# Substitutions at the interface of a nanobody and a Bacillus EndoU protein

The target was an EndoU domain-containing protein from Bacillus.

Target sequence: MLDTSLTIGGAFFPKDWNRVQVVDSIKEAYTNRVQIAPNKYVGQTSSGFKVEMIIENGEITTAYPKYTRR

Starting nanobody, numbered sequentially along its chain: QVQLQESGGGLVQPGGSLRLSCAASGRTDSSIRAGWFRQAPGKGREFVASINLLTGGTDYTDSVKGRFTISRDNAKNTMYLQMNNLKPEDTATYYCARWFSFGRSRSGGSVDHWGQGTQVTVSS

Computed backbone of the complex, before any changes:
Amino acid sequence: MLDTSLTIGGAFFPKDWNRVQVVDSIKEAYTNRVQIAPNKYVGQTSSGFKVEMIIENGEITTAYPKYTRR
Amino acid sequence: QVQLQESGGGLVQPGGSLRLSCAASGRTDSSIRAGWFRQAPGKGREFVASINLLTGGTDYTDSVKGRFTISRDNAKNTMYLQMNNLKPEDTATYYCARWFSFGRSRSGGSVDHWGQGTQVTVSS
């Protein structure tokens, strides 16, 4: 399910972002992506957080921000 | 706003080929998916093919697999549908479409922007 990002709290893109800003963030992360599991990738964004992605058969099926609060 | 303009439709004999184009203009920012739907008279609009503009991943309805090829030229903000071995059942108005979806979607309800349509007629 594509629009499965995600849960309450730090798992959502910034609340004041529109759809274009979300898509641009995911595109940036895709360009910078590094594989961390068989179908899972992570990419740094210029917005100060990483985006994790599930990529299967040439499709980004799930994408969500990963905030570093610790 | 995104504006979509189709071209390349026409009349062709069975077994023939056509290449449809869809040029996007206006504020064409980070759209992820683009594709084609078609509608025959008296029928609903049905999914034909789509391409992920970022990854290049494609999706085709079963009846066109092996005959139609979707492609893109991101530099020109244009996508193409190469239609080979055309059959009378391919006769329809073909609409290009763009949407922001992170997975494959074949439903017309998810489409953000539609073109005006181009007629494809396959007849002797």

Every structure and effect described here came from computational prediction of the interface, not from measurement.

## Across the binder's three CDR loops

The binder was first altered by Ser101Lys in CDR3, and its predicted grip on the target stayed about as it was. Neither the starting design nor the mutant could be placed reliably on the target, so there were no contacts to compare. The starting design remained the current lead.

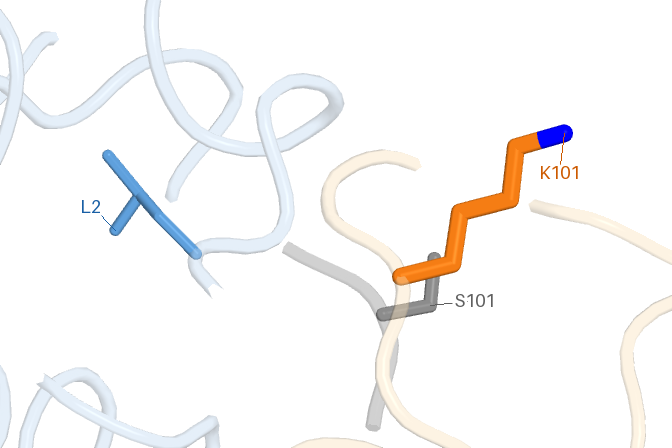
Ser101Lys, with the old side chain in gray, the new one in orange and target Leu2 in blue. These views use one predicted model apiece and draw its polar contacts as dashes; the discussion ignores those that don't recur across predictions.

Judged against the current lead, Arg104Pro in CDR3 conferred little change in predicted binding. Proline removed a positive charge and restricted the backbone, but the nanobody's position on the target was still uncertain. The substitution was not kept.

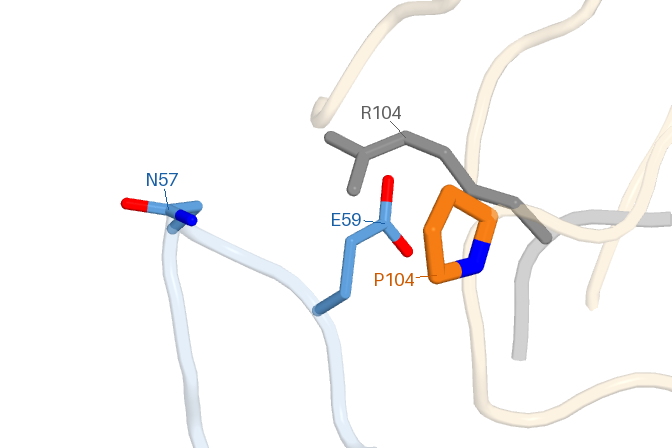
Arg104Pro, with target Asn57 and Glu59.

The CDR2 double mutant Leu54Thr with Thr55Leu was predicted to bind less tightly than the current lead. It swapped a hydrophobic side chain with its small polar neighbor. With no dependable model of either complex, the loss could not be traced to a contact or to one substitution, and both were dropped.

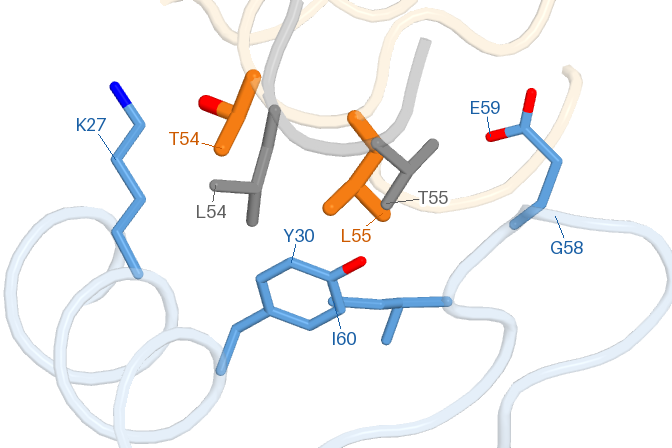
Leu54Thr and Thr55Leu, with target Lys27, Tyr30, Gly58, Glu59 and Ile60.

Asp29Gly in CDR1, together with Arg104Thr in CDR3, gave a better predicted binder. The nanobody now took up a well-defined position. Its Gly29 grazed Arg19, Val20 and Val23 on a target helix, while its Thr104 rested against Glu59 on a target strand. Trimming two charged side chains may have let the loops approach these surfaces, although neither substitution could be credited alone. The double mutant became the current lead.

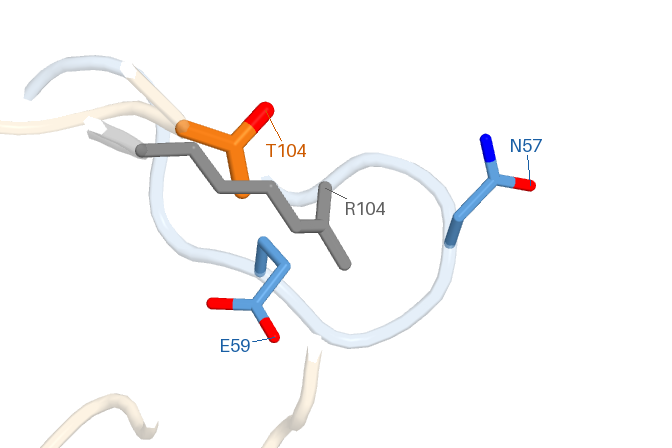
Arg104Thr, with target Asn57 and Glu59.

## CDR3 between the target's strand and helix

Phe102Leu in CDR3 tightened the binder's predicted grip. Phenylalanine had lain against target Ile60, Thr61, Thr62 and Ala63 on the strand and reached Ile26 on the helix. Leucine kept the strand contacts and gave up Ile26. Its smaller, more flexible side chain perhaps fitted this space more easily than a rigid ring, and it was carried forward.

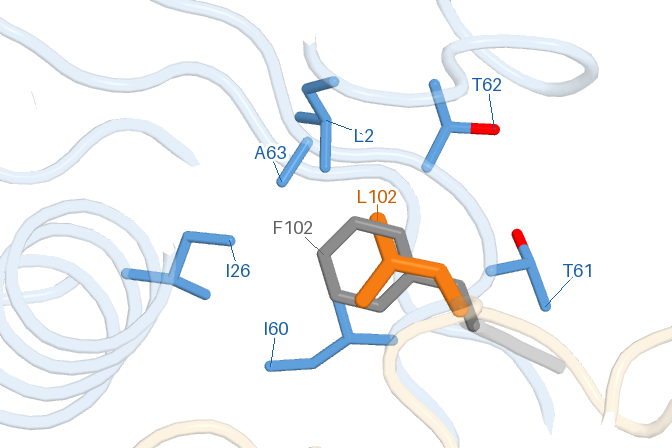
Phe102Leu, with target Ile26 and the strand from Ile60 to Ala63.

Against this new lead, Ser101Lys conferred improved predicted binding and was kept. Neither serine nor lysine made a lasting contact with the target, and binder Asn52 lost its hydrogen bond to target Glu59, so the contacts did not explain the gain. The same substitution had been neutral in the starting design, a reminder that an effect can depend on the surrounding sequence.

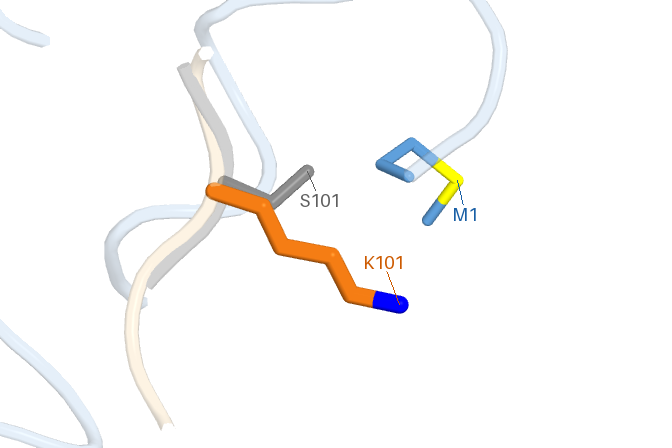
Ser101Lys, with target Met1.

Taken alone, the CDR3 mutant Phe100His was expected to bind far less tightly than the current lead. Phenylalanine had covered target Arg19, Val22 and Val23, whereas with histidine the nanobody could no longer be positioned with confidence. The more polar ring may have weakened that packing without forming a useful interaction in return. Phe100 stayed.

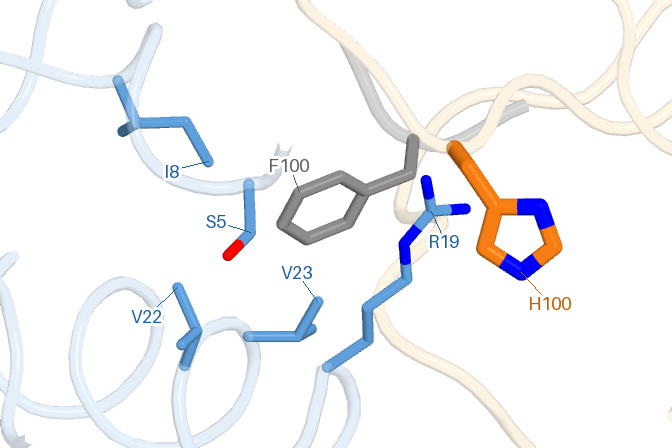
Phe100His laid onto the earlier design's pose, with target Ser5, Ile8, Arg19, Val22 and Val23.

## CDR1 and CDR2 along the helix and strand edge

Gly57Tyr in CDR2 was predicted to be a roughly neutral change. Glycine had only brushed target Glu59, while tyrosine spread over Asn57, Gly58 and Glu59, and the hydrogen bond from binder Asn52 to Glu59 returned. Covering these polar residues may have cost about as much in displaced water as it gained in packing. The lead was unchanged.

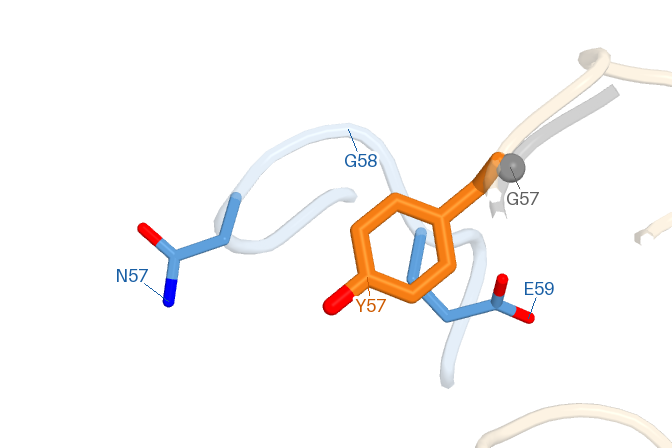
Gly57Tyr, with target Asn57, Gly58 and Glu59.

When CDR1 was altered by Gly29Ala, the modelled grip loosened. Glycine had lightly touched target Arg19, Val20 and Val23, but alanine pressed on Val20 alone. Even a methyl group may have held the loop away from the helix, or the loop may have needed a backbone shape that glycine adopts more readily. Gly29 was retained.

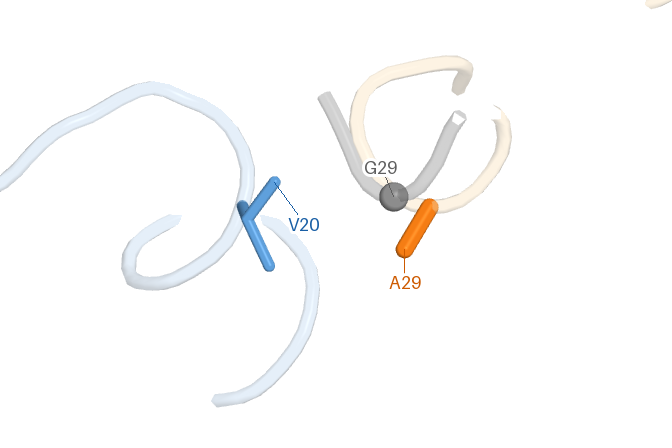
Gly29Ala, with target Val20.

Compared with the current lead, Ile32Gly in CDR1 greatly diminished predicted binding. Isoleucine had made a hydrophobic contact with target Val23, and without it no reliable arrangement of the complex emerged. Glycine probably both left a gap and made the loop more mobile, so Ile32 stayed.

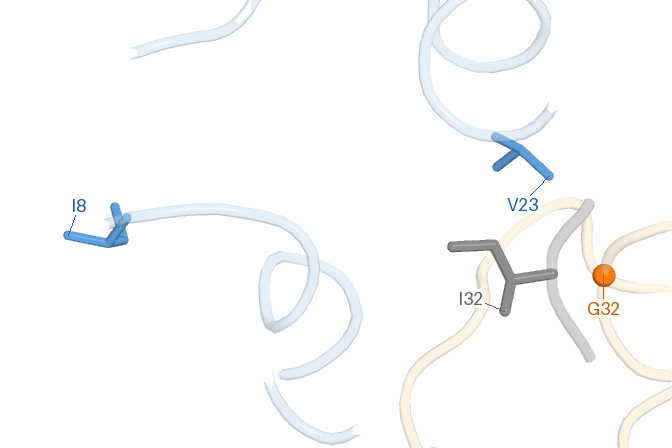
Ile32Gly, with target Ile8 and Val23.

The CDR2 mutant Thr55Phe was expected to bind less tightly than the current lead and was dropped. Both side chains sat against target Tyr30 and Ile60. Binder Asn52 regained its hydrogen bond to target Glu59, but binder Leu54 lost contact with target Ile26. The bulky ring seemed to have displaced its neighbor without finding any new partner of its own.

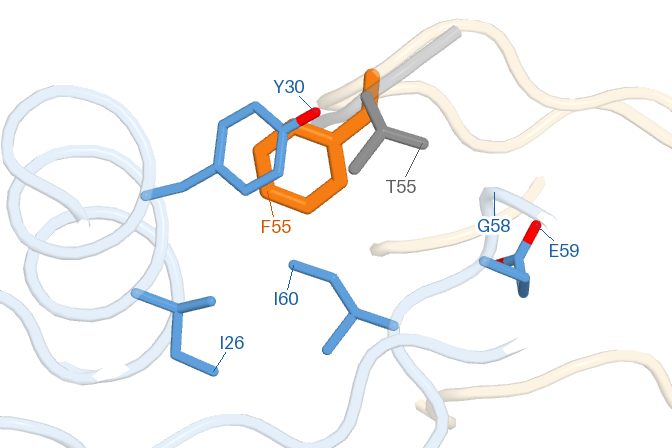
Thr55Phe, with target Ile26, Tyr30, Gly58, Glu59 and Ile60.

At that neighboring position, Leu54Ile gave a better predicted binder. Isoleucine preserved leucine's contacts with target Ile26 and Lys27 and added Tyr30, farther along the helix. Binder Arg27 also came to rest on target Val20. Since leucine and isoleucine match in size and are both hydrophobic, the gain probably came from shape, with branching nearer the backbone suiting this helix face. The mutant became the current lead.

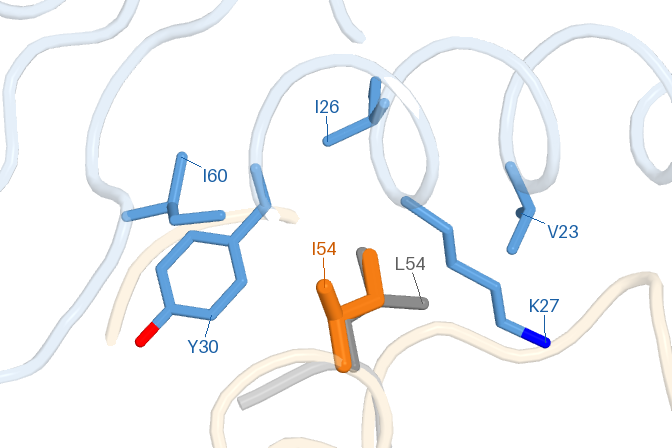
Leu54Ile, with target Val23, Ile26, Lys27, Tyr30 and Ile60.

## Around target Arg19, Glu59 and Ile60

The binder was altered by Ser30Leu in CDR1 and Asp112Thr in CDR3, and its predicted grip loosened sharply. Serine had skimmed target Arg19, Val20 and Val23, while leucine leaned on Arg19 and Val20. Asp112 had formed a salt bridge with target Arg19, whereas threonine made no persistent contact. Binder Arg27 also left target Val20. Crowding at position 30, loss of the charge pair, or both could have been responsible, and neither substitution was kept.

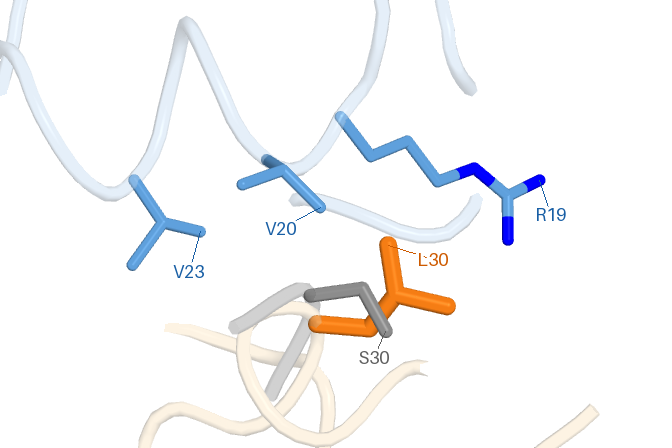
Ser30Leu, with target Arg19, Val20 and Val23.

Judged against the current lead, Gly103Tyr in CDR3 conferred weaker predicted binding. The glycine backbone had been hydrogen-bonded to the backbone of target Ile60, and tyrosine replaced that bond with packing against Thr61. A large side chain probably kept the loop from lying as closely along the strand. Gly103 stayed.

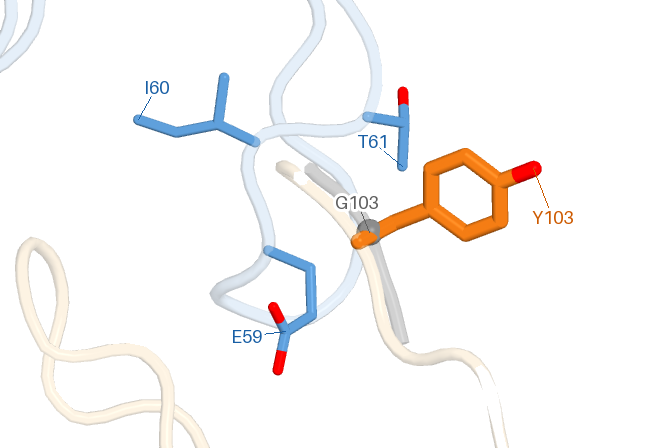
Gly103Tyr, with target Glu59, Ile60 and Thr61.

On its own, Leu102Trp was also expected to bind less tightly than the current lead. In this lead, leucine touched target Leu6 and the whole stretch from Ile60 to Ala63. Tryptophan reached Ile26 but lost Leu6, Thr61 and Thr62. The binder also lost the backbone bond from Gly103 to target Ile60 and the contact from Arg27 to target Val20. The large ring appeared to lever CDR3 off the strand, and leucine was retained.

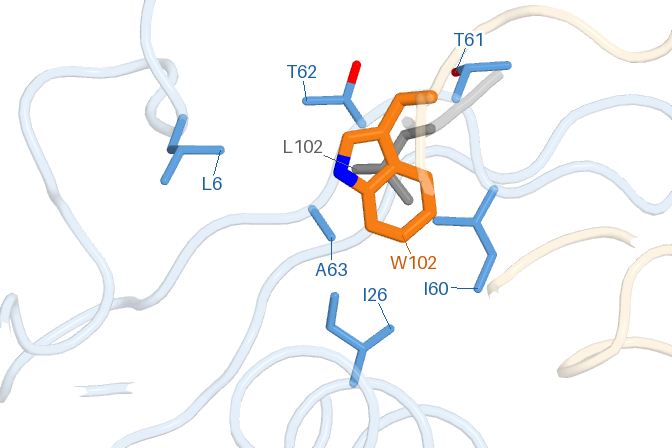
Leu102Trp, with target Leu6, Ile26 and Ile60 to Ala63.

Ile54Phe in CDR2 gave a poorer predicted binder. Phenylalanine still met target Ile26 and Lys27, but it exchanged Tyr30 for Ile60. Like leucine before it, it missed Tyr30 and fared worse than isoleucine, suggesting that fit along the helix mattered more than hydrophobic bulk. Ile54 stayed.

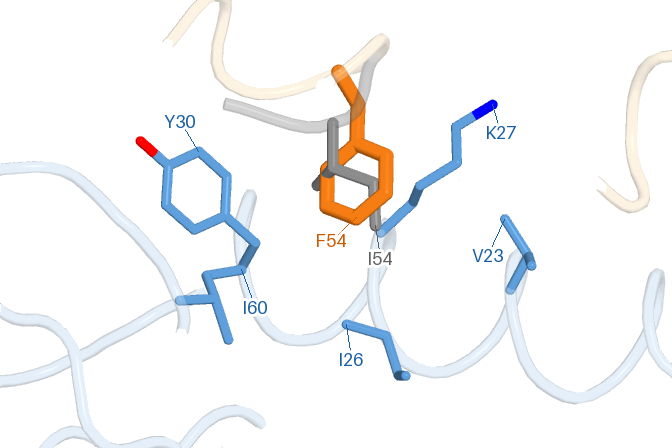
Ile54Phe, with target Val23, Ile26, Lys27, Tyr30 and Ile60.

Arg33Lys in CDR1 left the modelled grip about as it was. Lysine preserved the salt bridge to target Glu59 and also lay against that residue, while binder Arg27 lost touch with target Val20. Either positive side chain seemed able to serve here, and the lead kept arginine.

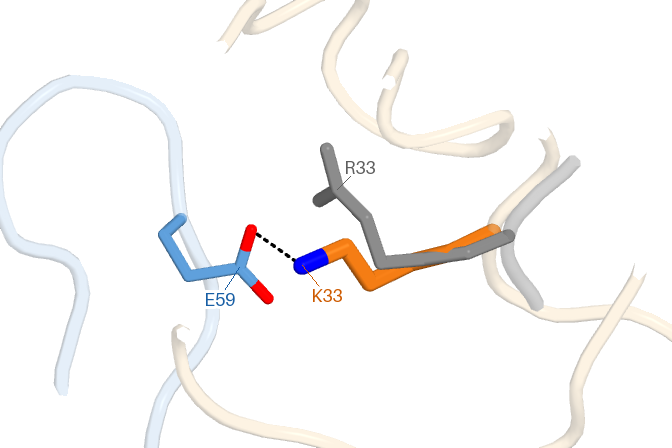
Arg33Lys, with target Glu59.

Relative to the current lead, Phe100Gln in CDR3 conferred improved predicted binding and was carried forward. Phenylalanine had contacted target Leu6, Arg19, Val22 and Val23. Glutamine engaged only Arg19, lying against it and forming a hydrogen bond. Its flexible side chain may have found a geometry that histidine's ring could not.

The rest of the interface shifted too. Binder Ile54 gained contact with target Ile60, and binder Thr55 with target Gly58. Meanwhile the binder lost the Arg33 and Asp112 salt bridges and the Gly103 backbone bond. The gain may therefore have reflected a reseating of the nanobody, in which those polar links were dispensable.

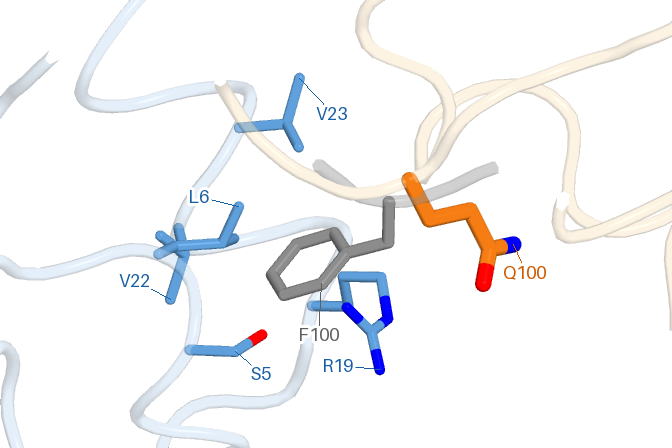
Phe100Gln, with target Ser5, Leu6, Arg19, Val22 and Val23.

The Leu102Phe mutant, which restored the original residue, was predicted to bind less tightly than the current lead. Phenylalanine again added target Ile26 to the contacts from Ile60 to Ala63. Both aromatic residues tried here reached Ile26, and both did worse than leucine, which suggested that they overfilled the site. Leu102 was retained.

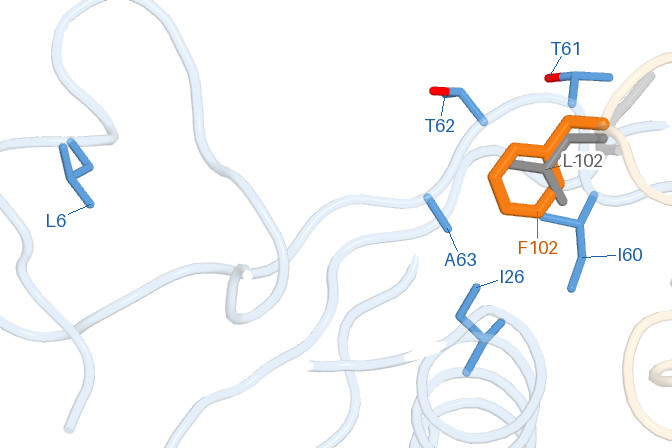
Leu102Phe, with target Leu6, Ile26 and Ile60 to Ala63.

## The interface as a whole

The best design carried Asp29Gly, Leu54Ile, Phe100Gln, Ser101Lys, Phe102Leu and Arg104Thr. It was predicted to bind far better than the starting nanobody, through a confidently modelled interface.

Final sequence: QVQLQESGGGLVQPGGSLRLSCAASGRTGSSIRAGWFRQAPGKGREFVASINLITGGTDYTDSVKGRFTISRDNAKNTMYLQMNNLKPEDTATYYCARWQKLGTSRSGGSVDHWGQGTQVTVSS

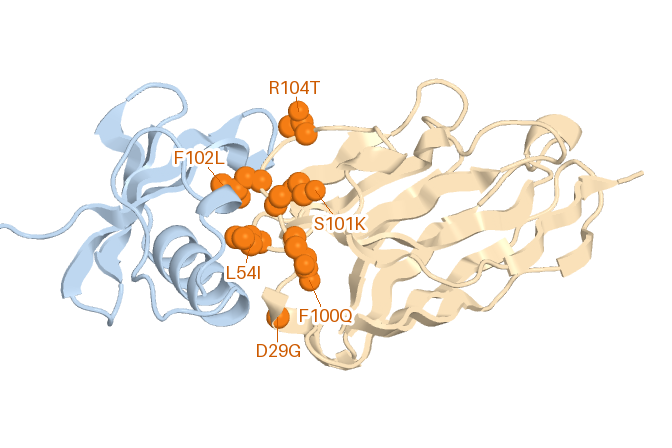
The final complex, with the target in pale blue, the binder in pale orange and side chains that differ from the start as orange spheres.

The predictions favored a binder that covered both the target's helix and its strand with modestly sized side chains. Along the helix, binder Ile32 and Ile54 supplied branched hydrophobic surfaces, the first for target Val23 and the second for target Ile26, Lys27 and Tyr30, as well as the strand's Ile60. Target Arg19 was best met by a flexible, hydrogen-bonding glutamine at binder position 100. Binder Ser30 also touched it, and binder Arg27 lay on target Asn18 and Val20.

Along the strand, the predictions favored leucine at binder position 102, spanning target Ile60 to Ala63. The binder's small polar Thr55 fitted against target Tyr30, Gly58 and Ile60 and hydrogen-bonded to the Gly58 backbone. Target Glu59 received a hydrogen bond from binder Asn52 and packing from binder Thr104. Glycine was preferred at binder positions 29 and 103, and lysine at 101 helped for reasons the contacts did not reveal.

In the binder, the predictions argued against aromatic rings at 54, 55, 102 and 103, alanine at 29, histidine at 100, removal of the Ile32 side chain, and the pairing of Ser30Leu with Asp112Thr. On this surface they favored a close fit over added bulk.